# Mutating a minibinder against a PilZ domain-containing protein

The target is a PilZ domain-containing protein from Candidatus Omnitrophota.

Target sequence: MSQKVERRKYPRIRDENISIKLSGDGFDTITQSLDVSASGIYCKVDRPIPVMSRVQLVLSLPGKPNASHPITMNIDGVVVREHPVKKDGRVQYYDVAIFFNMLMPKERKSLIQYINSRVE

Starting binder sequence: NRLRLSPKDIKKFRKRLRKILKRNRKASERMDKAHAEGDEEAIEEVKDEFFDIFDDFQELQQAIMANQ

Predicted complex (target, then binder):
Amino acid sequence: MSQKVERRKYPRIRDENISIKLSGDGFDTITQSLDVSASGIYCKVDRPIPVMSRVQLVLSLPGKPNASHPITMNIDGVVVREHPVKKDGRVQYYDVAIFFNMLMPKERKSLIQYINSRVE
Amino acid sequence: NRLRLSPKDIKKFRKRLRKILKRNRKASERMDKAHAEGDEEAIEEVKDEFFDIFDDFQELQQAIMANQ
Repeated sequence: MSQKVERRKYPRIRDENISIKLSGDGFDTITQSLDVSASGIYCKVDRPIPVMSRVQLVLSLPGKPNASHPITMNIDGVVVREHPVKKDGRVQYYDVAIFFNMLMPKERKSLIQYINSRVE
Repeated sequence: NRLRLSPKDIKKFRKRLRKILKRNRKASERMDKAHAEGDEEAIEEVKDEFFDIFDDFQELQQAIMANQ
């Protein structure tokens, strides 16, 4: 019963509403977030991406419902973990954990503000 | 600007980085085990660990930049 007590200094949320354009050497794909914090993100990708690869992320954060454009930001990331998820012996997708490398202060602030609005 | 770090500061930051990398390697091993066993609760626990490690990396980067 001690689960769900939120005491983290840097909140992490399960949020599948962030659209991610993920780009690297020889690939470009679009996916959605699974878990998000101000320091990194977990998502699915449709191809293997070697651990320690550098990737570019374009995050599209949903705006307010009543007319805001999405907020976009460009982030340099490092793939820290990659796991193939299989069904019937065939890879369906890869779960990847990506660290936000050298996140700019403005981008970090925007991301924190978005996350806090979802934690209510 | 180039970082201007004392030998003591360099040693301190290197030690912190080494600890973070060791923690990351152990977390990866635990995640491999959790996936192999299909233990969904363990998978979620290790995800939390990776996000803690990400926070440690980010804080280390900020500490290094503050020594300019």

Every structure and outcome here is a computed prediction, and nothing has been measured.

1. Is F51L+F54I worth making in the starting binder, the first baseline? Probably not: binding is predicted to fall sharply. In helix 2, F51 lies against target R12, D35, S37 and G40 to Y42, while F54 covers target S39, G40, V80 and A97 to F99. The variant cannot be placed reliably on the target. Smaller side chains may underfill these sites, though the pair does not separate their effects.

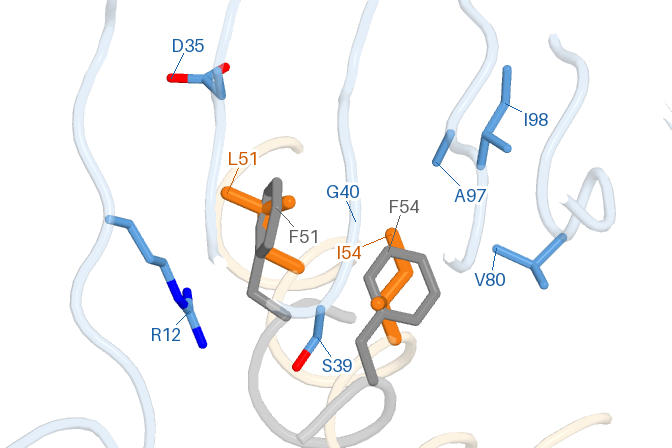
F51L+F54I near target R12, D35, G40 and A97, with old side chains gray, new ones orange and target residues blue. Throughout, dashed lines are the polar contacts of just the one model drawn; only those that persist from model to model count as bonds in the text.

2. Does F50R+Q62D bind more tightly than the baseline? No, less tightly, by prediction. Both positions are in helix 2. F50 rests against target V80 and R81; arginine adds a hydrogen bond to target Y42 but puts a positive charge beside R81. Q62 only grazes target R108, whereas aspartate forms a salt bridge with target K9. Repulsion may outweigh the new bonds, but neither mutation is tested alone.

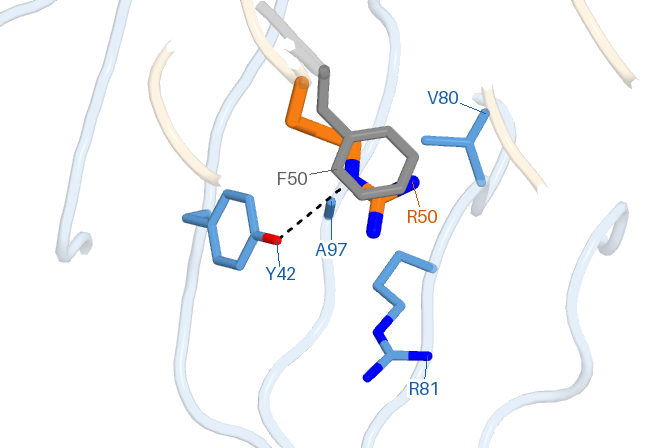
F50R with target Y42, V80, R81 and A97.

3. Does F57L help or hurt? It helps predicted binding and joins the baseline. Phenylalanine and leucine at this helix 2 position both touch target F99, so the contacts do not explain the gain. A smaller hydrophobic side chain evidently suffices.

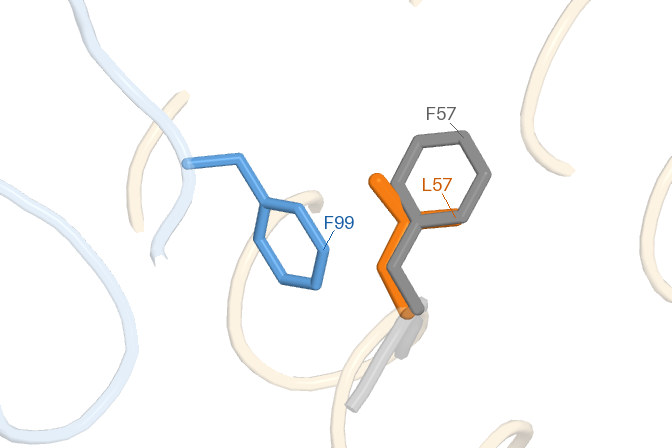
F57L with target F99.

4. Is binding preserved with F51Y? No, it is predicted to drop steeply. Tyrosine makes hydrogen bonds to the backbone of target D35 and Y42, but gives up phenylalanine's contacts with target V36, G40 and I41. The extra hydroxyl probably keeps the ring from settling into a closely fitting site.

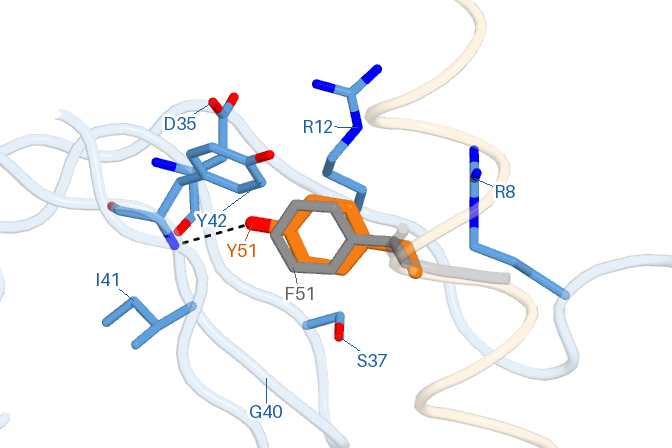
F51Y with target R12, D35, S37, G40, I41 and Y42.

5. Is H35T worth trying? Not for binding, as little change is expected, and the baseline stays. In helix 1, H35 leans against target H83 and hydrogen-bonds to it, while threonine finds no lasting partner. New bonds from binder N24 and S28 to target V80 and R81 may compensate.

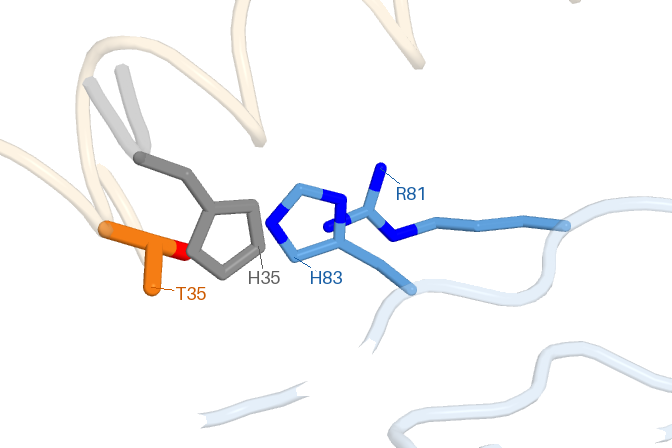
H35T with target R81 and H83.

6. Does D52L tighten binding? No, the predicted binding is weaker. D52, in helix 2, forms a salt bridge with target R8. Leucine still touches that arginine but cannot pair with its charge, which probably accounts for the loss.

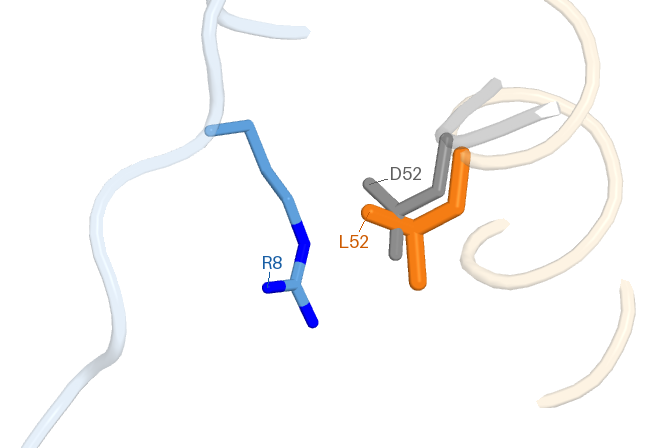
D52L with target R8.

7. Does F51V hurt or help? It hurts predicted binding badly. The broad contact of F51 with target R12 and the stretch around G40 gives way to a complex with no dependable arrangement. Valine is probably too short to fill the site. Given the tyrosine result, the position seems to need a close match to phenylalanine.

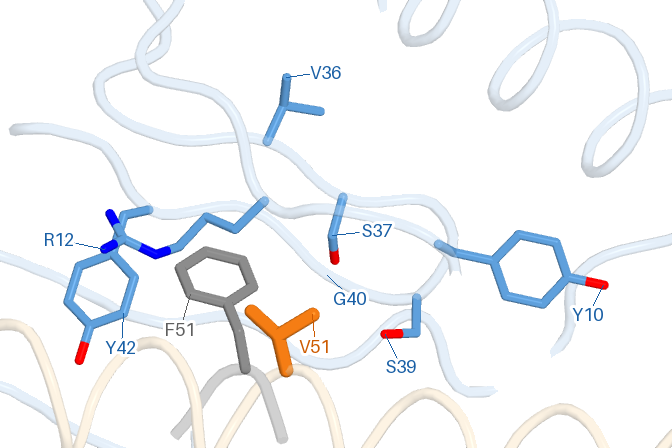
F51V with target R12, V36, S37, G40 and Y42.

8. Does binding survive D32N+H35Q? It is predicted to improve, and both mutations enter the baseline. In helix 1, position 32 trades a salt bridge with target R81 for hydrogen bonds to R81 and H83. Position 35 leaves target H83 and bonds to target R81 and D95. Amides both donate and accept hydrogen bonds, which may suit this mixed-charge patch, although the gain cannot be assigned to either mutation.

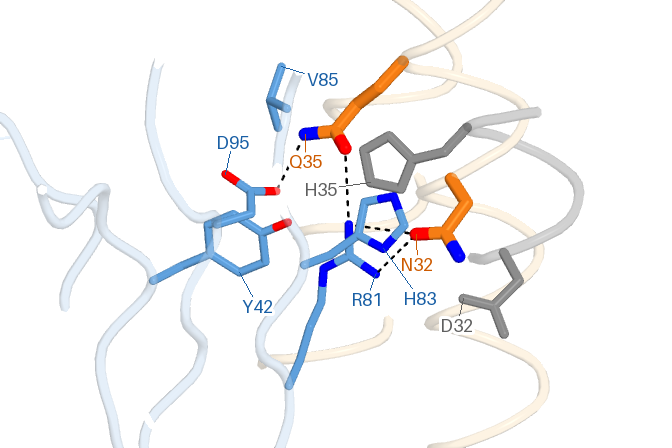
D32N+H35Q with target R81, H83 and D95.

9. Would E45H+F54V pay off? Probably not: a large loss of binding is predicted. Position 45, in helix 2, has no stable target contact with either side chain. V54 keeps target S39 and F99 but loses the ring's contacts with G40, I41, A97 and I98. That shrunken footprint is the likelier cause, though the mutations come together.

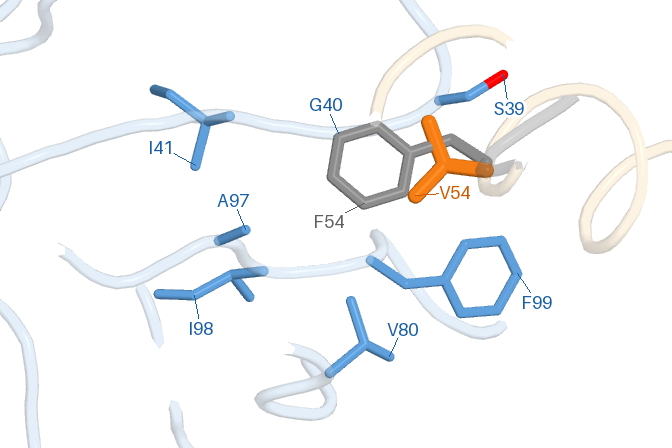
F54V with target S39, G40, I41 and A97 to F99.

10. Does E49D+F50K bind more tightly than the baseline? No, far less tightly, according to the prediction. E49, in helix 2, has no regular target partner, while F50 lies against target Y42 and R81. The variant's position on the target is too uncertain to read contacts from. As with F50R, a positive charge near R81 is a suspect, again with a second mutation present.

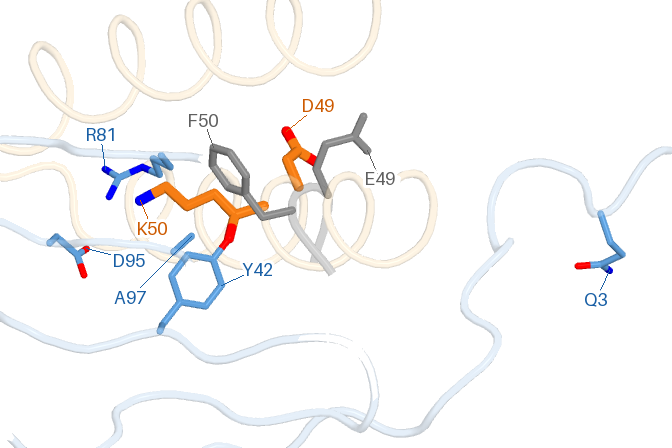
E49D+F50K with target Y42, R81, D95 and A97.

11. Is F54M a help or a hindrance? A severe hindrance to predicted binding. Methionine keeps target S39, G40 and F99 and reaches V80, but loses I41, A97 and I98. This single mutation suggests that being hydrophobic is not enough: the site seems to favor a broad, flat ring.

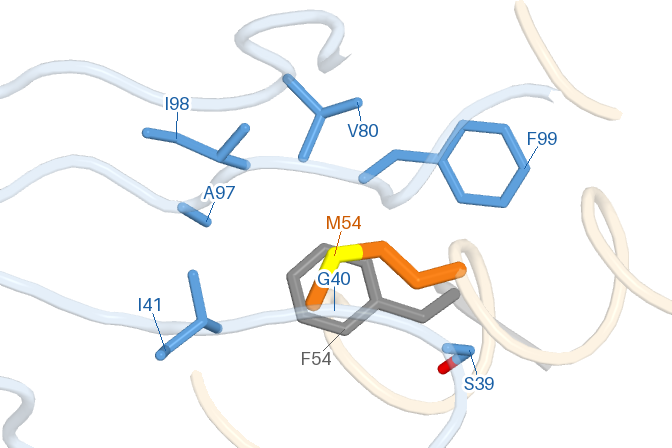
F54M with target G40, I41, V80 and A97 to F99.

12. Is binding preserved with S28I? No, a major decline is predicted. In helix 1, the backbone of S28 hydrogen-bonds to target R81, whereas I28 only brushes target V80 and R81. Binder F50 and F54 also lose target Y42 and I41, respectively. The bulkier side chain may nudge the binder out of position.

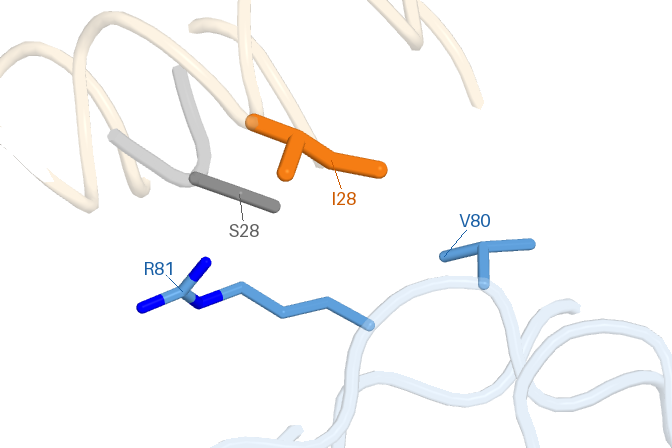
S28I with target V80 and R81.

13. Is N32Y worthwhile? Probably not, since binding is expected to weaken greatly. Tyrosine still touches target H83 but loses asparagine's hydrogen bonds to both R81 and H83, and binder F50 and F54 each shed a contact. A compact polar side chain appears to fit here better than a large ring.

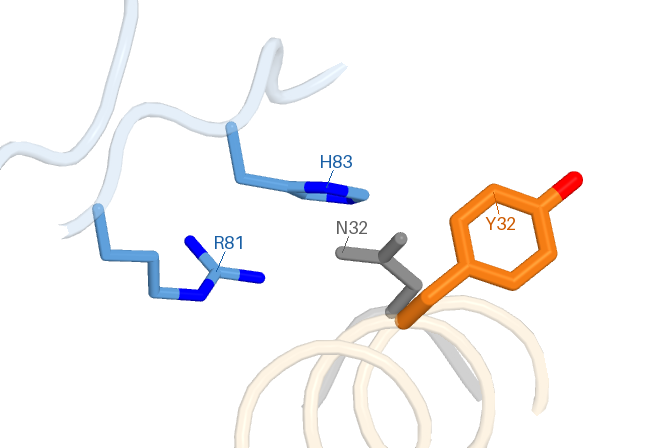
N32Y with target R81 and H83.

14. Does E45Y bind more tightly? No, about as tightly in the prediction, so the baseline is kept. Neither glutamate nor tyrosine engages the target consistently. This tolerance supports F54V as the likely source of the loss in variant 9.

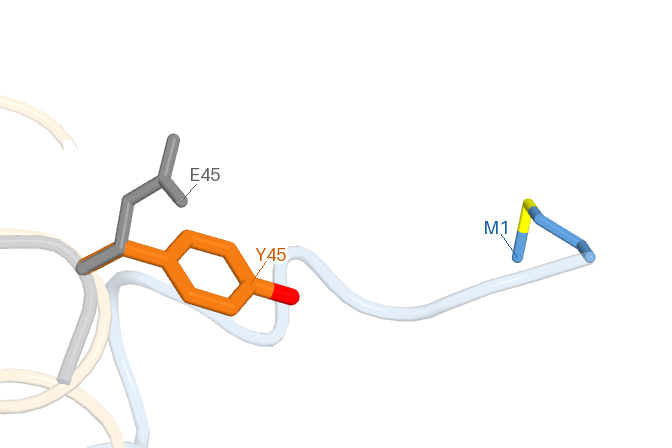
E45Y with target M1.

15. Does S28F help or hurt? It hurts, with a large predicted loss. The ring lies against target R81 and H83, but the backbone bond to R81 disappears, as do the contacts of binder M31, N32 and Q35 with that arginine. As with isoleucine, bulk here seems to disturb the surrounding fit.

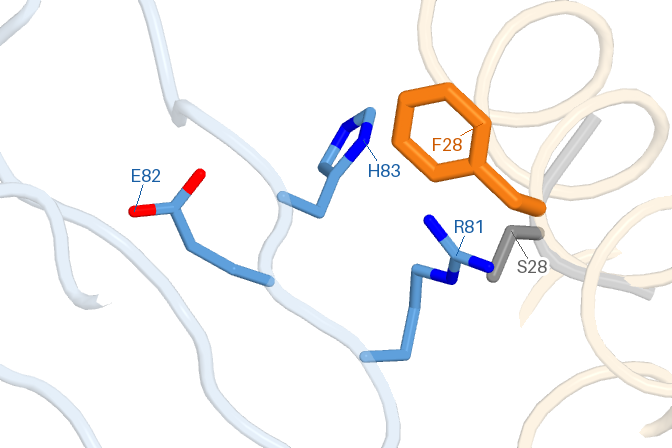
S28F with target R81, E82 and H83.

16. Does binding hold up with E45D? Yes, it is predicted to be essentially unchanged, and E45 stays. Aspartate keeps the charge on a shorter side chain and, like glutamate, has no persistent contact with the target.

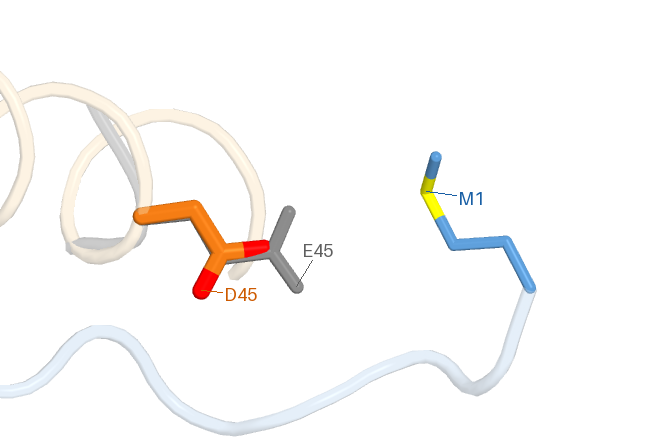
E45D with target M1.

17. Is Q61E worth making? Probably, yes: a gain in binding is predicted, and it is carried forward. Late in helix 2, Q61 hydrogen-bonds to target N101. Glutamate instead bonds to the backbone of target M102 and rests against that residue, which binder M65 now touches too. A carboxylate is a good acceptor for a backbone NH, and may seat this end of the helix better.

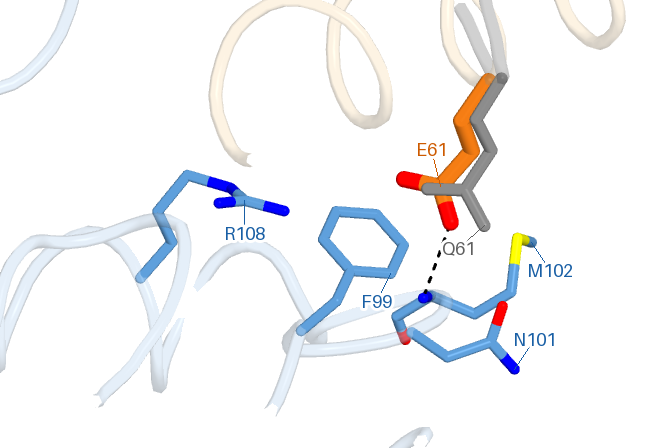
Q61E with target F99, N101, M102 and R108.

The best design carries D32N+H35Q+F57L+Q61E. It is predicted to bind far better than the starting binder, with a confidently modelled interface.

Final binder sequence: NRLRLSPKDIKKFRKRLRKILKRNRKASERMNKAQAEGDEEAIEEVKDEFFDIFDDLQELEQAIMANQ

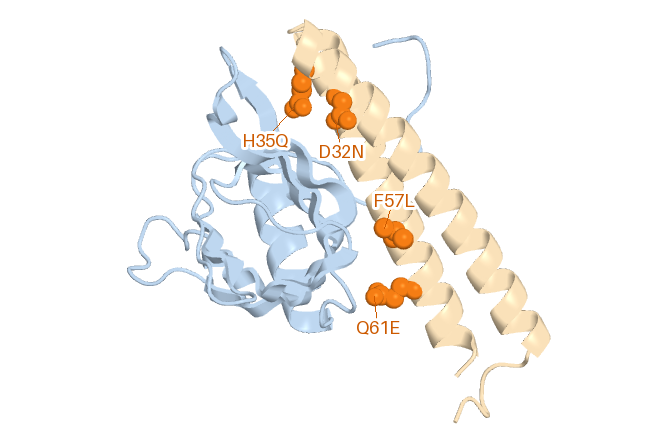
The final complex, with the target pale blue, the binder pale orange and side chains that differ from the start as orange spheres.

The predictions favor a core of two binder phenylalanines: F51 against target R12 and the stretch from D35 to Y42, and F54 against target S39 to I41 and A97 to F99. Every variant replacing either fares far worse. Beside them, leucine is preferred to phenylalanine at 57, against target F99. F50 is best kept and positive charge avoided there, though that evidence comes only from paired mutations.

Around target R81, H83 and D95, the predictions favor a small serine at binder position 28 and the amide pair N32 and Q35, with bulky replacements at 28 and 32 to be avoided. They also favor an acid at 52 for target R8 and glutamate at 61 for the backbone of target M102. Binder E44, D48 and K47 add modelled salt bridges, but their importance is untested. Position 45 tolerates different side chains and offers no predicted gain.